# A nanobody against a bacterial cupin domain

An arginine near the end of the target's chain is the most distinctive residue of this site, offering both a positive charge and a long side chain to pack against. The target is a bacterial cupin type-2 domain-containing protein, and the binder is a nanobody, numbered sequentially along its chain. All structures and outcomes here are computed predictions, untested by experiment.

Target sequence: MATALLCAGAGCARDSVLERASLGTHAVAGGKAVTRVEVQRLTLPPGFKAGPHTHPGPVVCYVTEGRILFQVKGQPARYYTAGQTIFEPASTPIERFDNDSSSAPATFIATYLLGDQDTELLHRLQ

Starting nanobody: QVQLQESGGGLVQAGGSLRLSCTYSGQTKFIYGMGWFRQAPGKERETVATIRFYDGSTQYADAVKGRFTISRDNAKDTVYLEMNSLKPEDTAVYYCASFEFFSSSGKPANWGQGTQVTVSS

Here is the predicted structure of the unmutated complex.
Amino acid sequence: MATALLCAGAGCARDSVLERASLGTHAVAGGKAVTRVEVQRLTLPPGFKAGPHTHPGPVVCYVTEGRILFQVKGQPARYYTAGQTIFEPASTPIERFDNDSSSAPATFIATYLLGDQDTELLHRLQ
Amino acid sequence: QVQLQESGGGLVQAGGSLRLSCTYSGQTKFIYGMGWFRQAPGKERETVATIRFYDGSTQYADAVKGRFTISRDNAKDTVYLEMNSLKPEDTAVYYCASFEFFSSSGKPANWGQGTQVTVSS
Repeated sequence: MATALLCAGAGCARDSVLERASLGTHAVAGGKAVTRVEVQRLTLPPGFKAGPHTHPGPVVCYVTEGRILFQVKGQPARYYTAGQTIFEPASTPIERFDNDSSSAPATFIATYLLGDQDTELLHRLQ
Repeated sequence: QVQLQESGGGLVQAGGSLRLSCTYSGQTKFIYGMGWFRQAPGKERETVATIRFYDGSTQYADAVKGRFTISRDNAKDTVYLEMNSLKPEDTAVYYCASFEFFSSSGKPANWGQGTQVTVSS
């Protein structure tokens, strides 16, 4: 279905005007002493499952293609698609970060907020 | 976890050639790239060549450009280092290493045991 924007009056000039839209605001519980930011593009092949893990710092993921099934341990899973952001809180068990498509890749931009002592981007949980 | 095994090292005359192999196994779906590194006695380990799995792009240390080629055989879960026009200064233990989803960007996650390459004059 076209999410065609209603063109009342000057409504069809959207590509010629400034726009600003929030993709989210996320509290960093307890704070984080951030000394570097790593930014990566990740492409998850069909069926890829990250498995349970945690991050030493917050991670913000912007989905650019496909969809991601994301679940914080103890909370409901939710799908995220292109244009949406996923927030992975620091030191919080992540149960699922999956591309459960059988045929399509999923791509996102991950921004890792890291301190001096953080030598790994994430830690596996068993 | 990922396991790595090198082979193909040995003694060769200057100007000669060798091909090193590195077979990777285990949780290989988490590998996004592989590299060859070398360490001569009394020196720090240095990067020789890397390959990214997604697009096959490669990088080489300046000292080996035009002489060494890294390649991957996806069907055999193996990366190679073709070493041509070898020089005595190429003498070192050569290691393969994996770049993996769970590690810091650009840092190897796992290492092979190493294979000795000795180039005599």

That arginine, R124, lies in the target's tail, which runs from T119 to Q126. Nearby are a loop carrying F48, K49 and A50, and strands carrying R36, E38, Q40, L42 and T43.

Initially, the binder's CDR1 hydrogen-bonds to R124 through Q27 and packs on F48 through F30, while Y54 in CDR2 rests on T43. CDR3 supplies F101, F102 and S104, which hydrogen-bonds to the T119 backbone.

## CDR3 and the surface around L122

Against the starting design, F101L+F102A is predicted to be better. The binder's F101 lies on the target's L42, F48 and A50, and F102 on L122 and R124. Both replacements pack on L122, and A102 gains a backbone-to-backbone hydrogen bond with L121, suggesting that smaller side chains let CDR3 settle against the tail. Elsewhere, binder K29 engages F48 and K49, S104 bonds to R36, and Q27 releases R124. Both mutations carry forward.

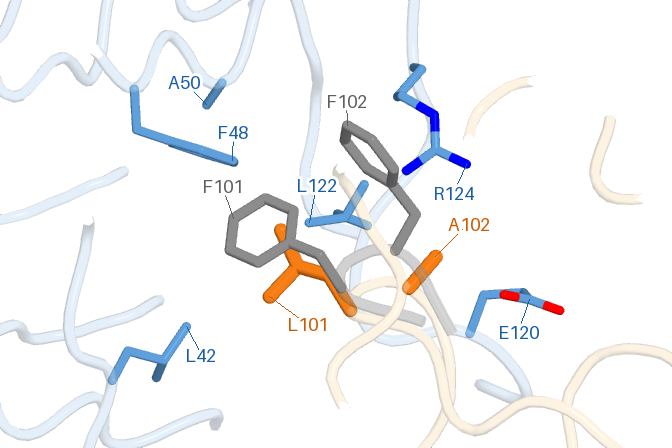
F101L+F102A near target L42, F48, L122 and R124, with old side chains gray, new ones orange and target residues blue. In every panel, a dashed line is a polar contact in that particular model; the text goes by what most predictions agree on, which may be fewer bonds.

The F30Q+L101N candidate is predicted to bind far less strongly than the best design so far. Binder F30 packs on F48 and R124, and L101 on L122, but with amides in their place no reliable pose emerges. Polar groups probably cover this greasy surface poorly.

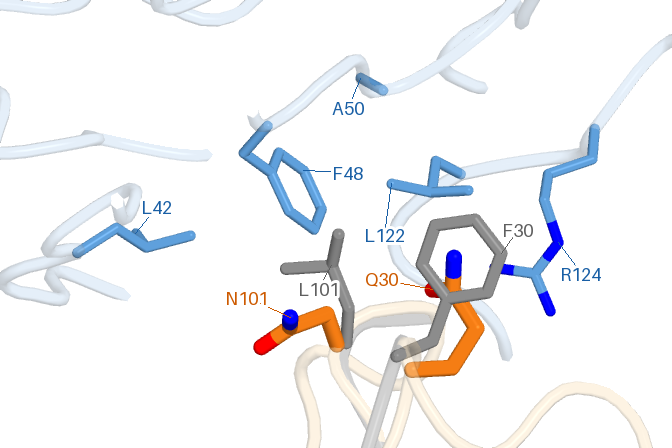
F30Q+L101N laid onto the earlier pose, near target L42, F48, L122 and R124.

## The rim at T43 and K49

With Y54L+K107E, predicted binding goes down sharply. Binder Y54 rests on T43 and K107 grazes T119, whereas neither replacement keeps a steady contact. The lost ring, the reversed charge or both could be responsible.

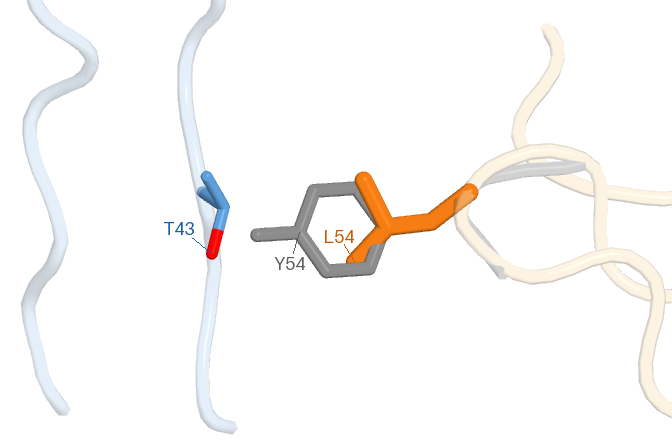
Y54L beside target T43.

K29L+S105T is a probable impairment in the model. Leucine keeps binder K29's packing on F48 but cannot reproduce its hydrogen bond to the K49 backbone. In CDR3, T105 bonds to Q40 in place of the S105 backbone's bond to E38, and F30 gains L122. Position 29 may need a hydrogen-bond donor, though the exchange at 105 could also matter.

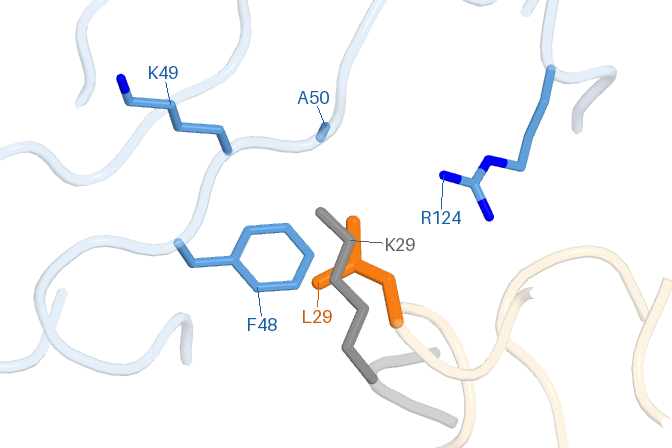
K29L near target F48, K49, A50 and R124.

## Between F48 and the tail

Introducing F30Y+A102D greatly decreases predicted affinity. Binder F30 normally lies on F48 and R124, and A102 against L121 and L122, but this candidate has no dependable pose. Burying a hydroxyl or a carboxylate here may cost more in lost hydration than it returns.

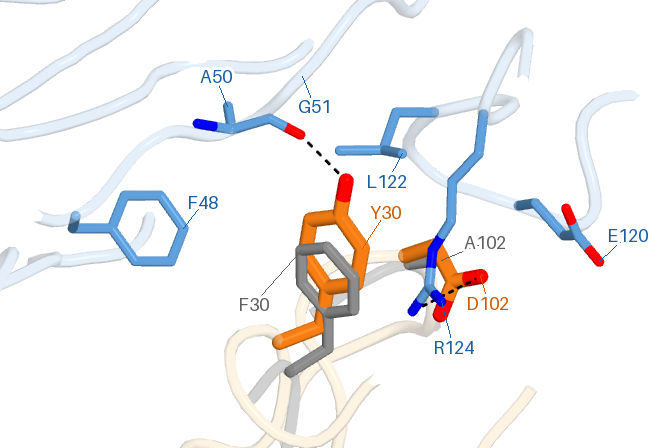
F30Y+A102D near target F48, E120, L122 and R124.

Compared with the best design so far, L101R+S103T is computed to be far worse. Binder L101 packs on L122, while S103 only brushes Q40, E120 and L121. The candidate cannot be placed confidently, plausibly because arginine brings charge to a hydrophobic spot near the target's own R124.

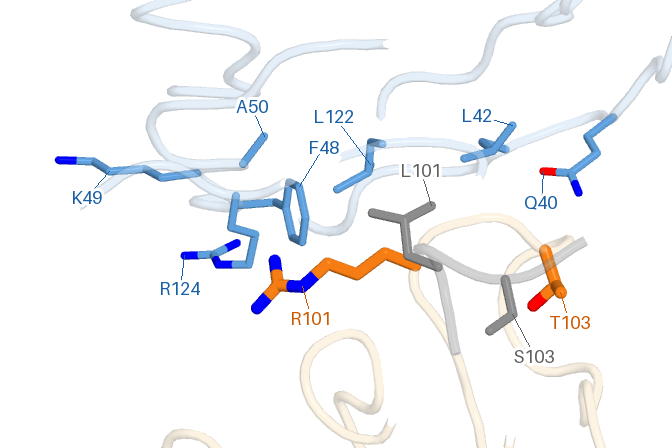
L101R+S103T near target Q40, L42, L122 and R124.

The model suggests that A102Y+S104M binds much less strongly. Binder Y102 keeps alanine's contacts and adds packing and a hydrogen bond with R124, to which Q27 also bonds again. M104 spreads over R36, L114 and T119 to L121, but gives up serine's hydrogen bonds to R36 and E38. The added contact apparently fails to offset lost polar pairing or extra bulk.

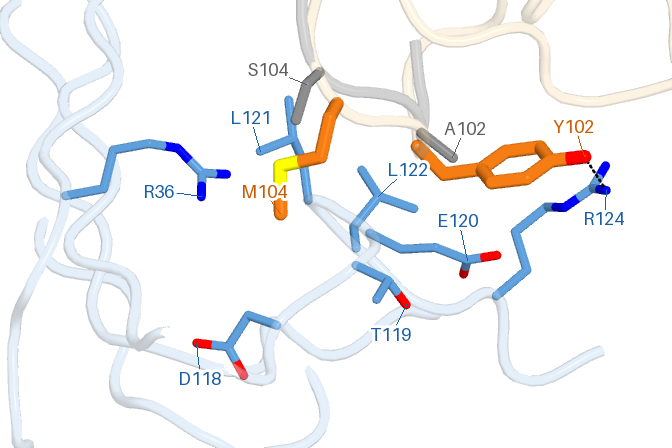
A102Y+S104M near target R36, T119, L121, L122 and R124.

Predicted binding falls steeply with F30L+L101F. The binder's ring on F48 and R124 trades places with its leucine on L122, and no trustworthy pose remains. Both positions stay hydrophobic, so shape probably matters too.

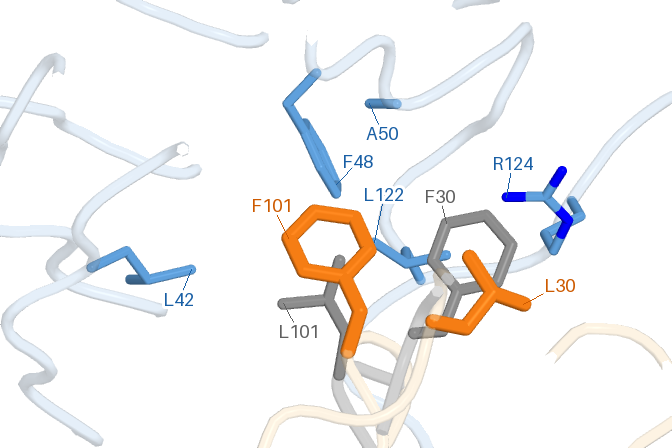
F30L+L101F near target L42, F48, L122 and R124.

## The strands and the tail

Y54I+S103A is a likely impairment by prediction. Binder I54 loses tyrosine's contact with T43, while A103, like serine, only skims the target. Both aliphatic replacements at 54 now accompany a decline, which hints that tyrosine is useful, although neither is tested alone.

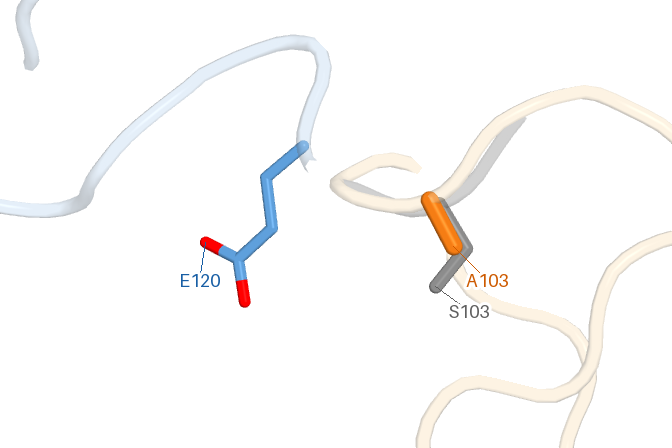
S103A beside target E120.

Introducing A102G+S104R lowers predicted affinity. Binder G102 keeps the backbone bond to L121 but has no side chain to lay on L122. R104 replaces serine's hydrogen bonds with a salt bridge to E38 and packs on R36 and T119, while the L101 backbone bonds to R124. The new arginine also brings its charge close to R36, so repulsion and lost packing may outweigh the gains.

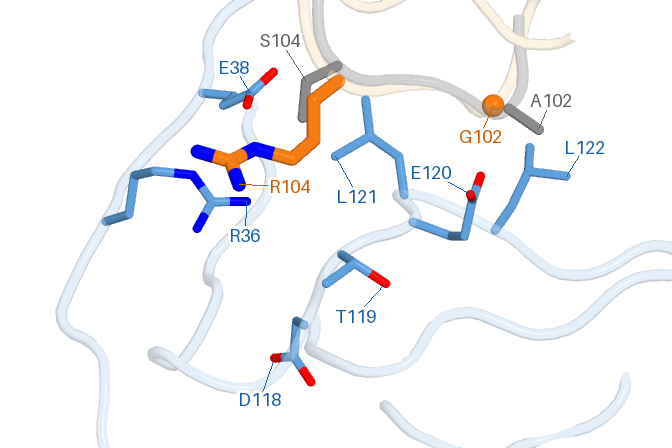
A102G+S104R near target R36, E38, T119 and L122.

Set against the best design so far, L101W+A102F is predicted to be worse. Both binder positions keep their contacts, W101 adds L42, F48 and A50, F102 adds R124, and Q27 bonds to R124. These contacts do not explain the decline, though the aromatic pair resembles the starting design.

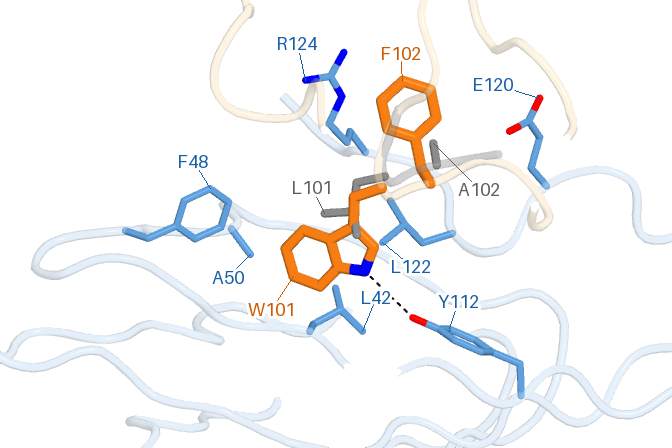
L101W+A102F near target L42, F48, A50, L122 and R124.

## CDR1 and CDR3 along R124 and L122

In the model, K29Q+F30W seems to bind about as strongly as the best design so far. Binder Q29 only grazes the target, losing lysine's hold on F48 and K49. W30 leaves F48, bonds to the A50 backbone and packs on H53, L122, H123 and R124. Q27 also packs on R124, but L101 and A102 lose L122. Gains and losses appear to cancel, and neither mutation is kept.

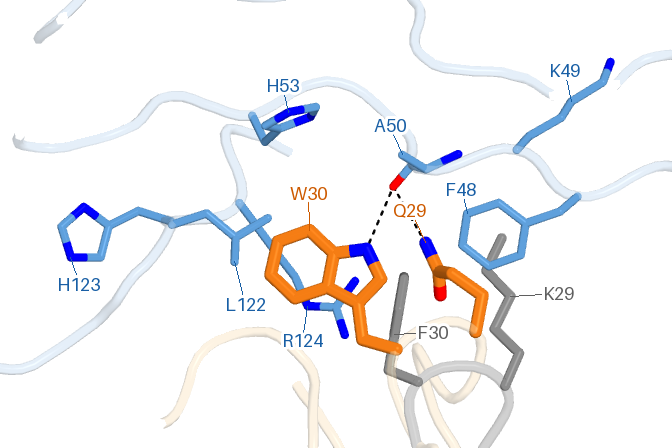
K29Q+F30W near target F48, A50, H53, L122 and R124.

With K29N+A109S, predicted binding goes up. Binder N29 preserves lysine's contacts with F48 and the K49 backbone and adds a hydrogen bond to R124. An amide can both donate and accept, which suits a position between a backbone and an arginine. Q27 now packs on R124, and F30 takes over L122 from L101. Position 109 has no steady contact either way, so N29 is the likelier cause, but is not isolated. Both mutations carry forward.

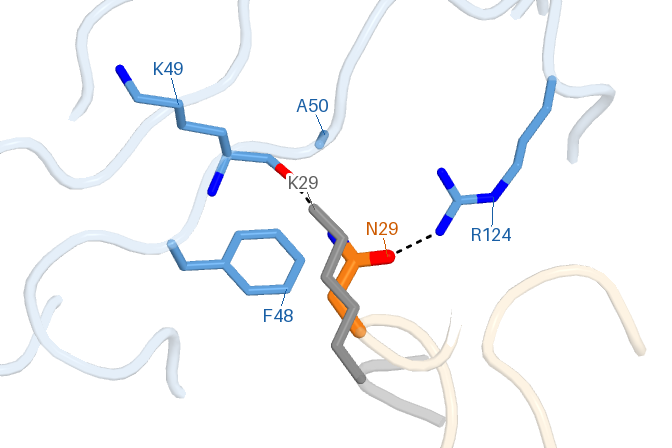
K29N near target F48, K49, A50 and R124.

L101I+A102V is a probable improvement in the model. Binder L101 by now packs only on L42, whereas isoleucine reaches L122 as well. V102 retains the L121 backbone bond and L122 packing. Beta-branched residues favor an extended backbone, which may steady this pairing. N29 leaves F48, while Q27 gains a bond from its backbone to R124 and another to the Q126 backbone. This becomes the best design so far.

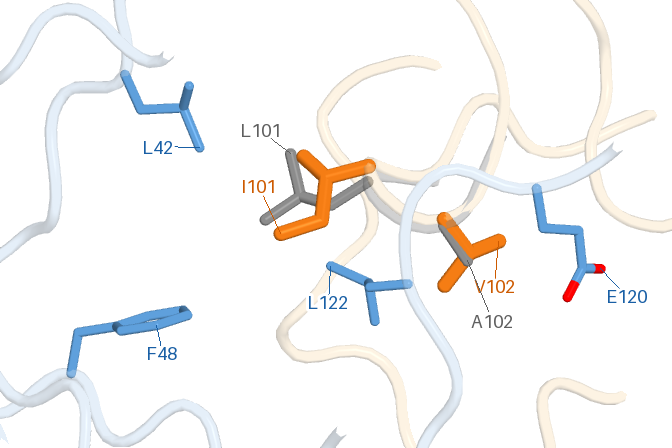
L101I+A102V near target L42, F48, E120 and L122.

Introducing Q27A+V102F reduces predicted affinity greatly. Binder A27 only brushes R124, surrendering glutamine's hold on it and on Q126. F102 keeps valine's contacts and reaches R124, and the S105 backbone bonds to E38, but N29 loses its hydrogen bonds and F30 loses L122. Either the shortened side chain or the added ring could be loosening CDR1.

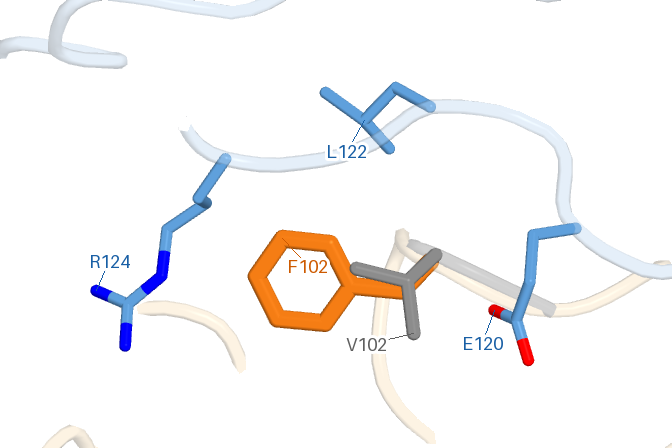
V102F near target E120, L122 and R124.

## The polar contacts at K49, R124 and E38

Relative to the best design so far, N29Y+S104T is predicted to be far worse. Binder N29 links the K49 backbone to R124, and S104 bonds to E38, but the candidate yields no convincing pose. A large ring or an extra methyl may disturb these polar contacts.

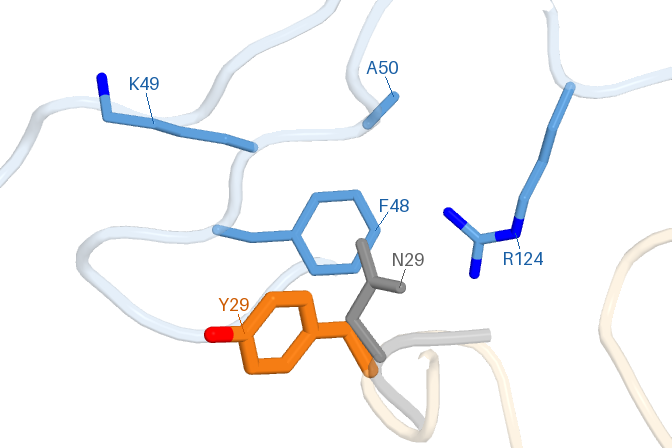
N29Y laid onto the earlier pose, near target F48, K49, A50 and R124.

The Q27K+N29E candidate is expected to bind much less strongly. Both original binder amides engage R124, and their charged replacements leave the pose uncertain. Lysine may repel R124, while glutamate, although complementary to it, cannot donate a hydrogen bond to the K49 backbone.

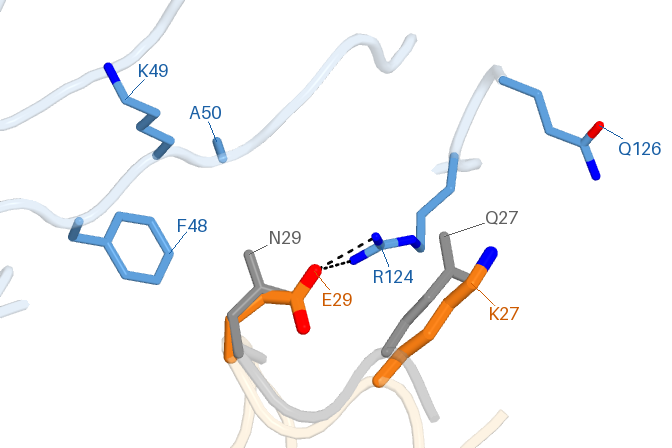
Q27K+N29E near target K49, R124 and Q126.

Predicted binding drops sharply with N29H+S103P, and again no pose is reliable. Histidine may miss the geometry by which binder N29 bridges K49 and R124. S103 only grazes L121, but proline there could distort the backbone beside V102.

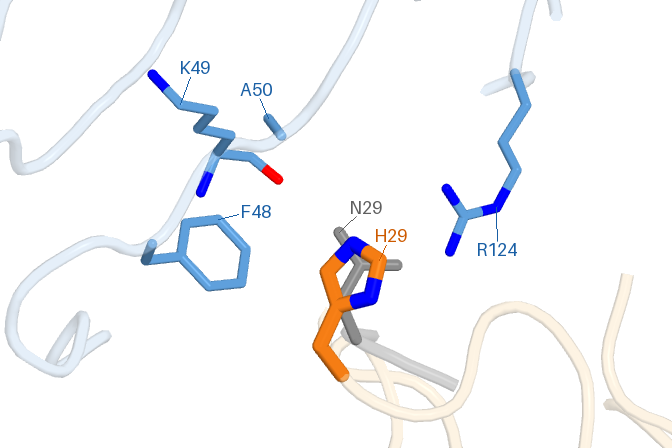
N29H laid onto the earlier pose, near target F48, K49, A50 and R124.

## What the target wants

The best design overall carries K29N+F101I+F102V+A109S. It is predicted to bind far better than the starting nanobody, with a confidently modelled interface.

Final nanobody: QVQLQESGGGLVQAGGSLRLSCTYSGQTNFIYGMGWFRQAPGKERETVATIRFYDGSTQYADAVKGRFTISRDNAKDTVYLEMNSLKPEDTAVYYCASFEIVSSSGKPSNWGQGTQVTVSS

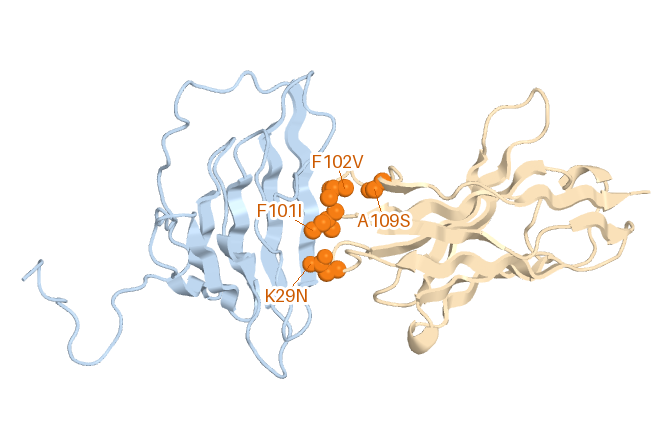
The final complex, with the target pale blue, the binder pale orange and side chains that differ from the start as orange spheres.

The predictions favor a hydrophobic center on the binder: F30 over the target's F48, A50, L122 and R124, I101 on L42 and L122, and V102 on L122 with its backbone paired to L121. Around it they favor neutral polar side chains: Q27 along R124 and Q126, N29 between the K49 backbone and R124, and a small S104 bonding to E38. Y54 seems worth retaining, although it is not among the final contacts.

Because mutations come in pairs, individual preferences remain inferences. The predictions argue against polar or charged side chains in the center, aromatic rings at 101 and 102, bulk or positive charge at 104, and replacing the amides at 27 and 29.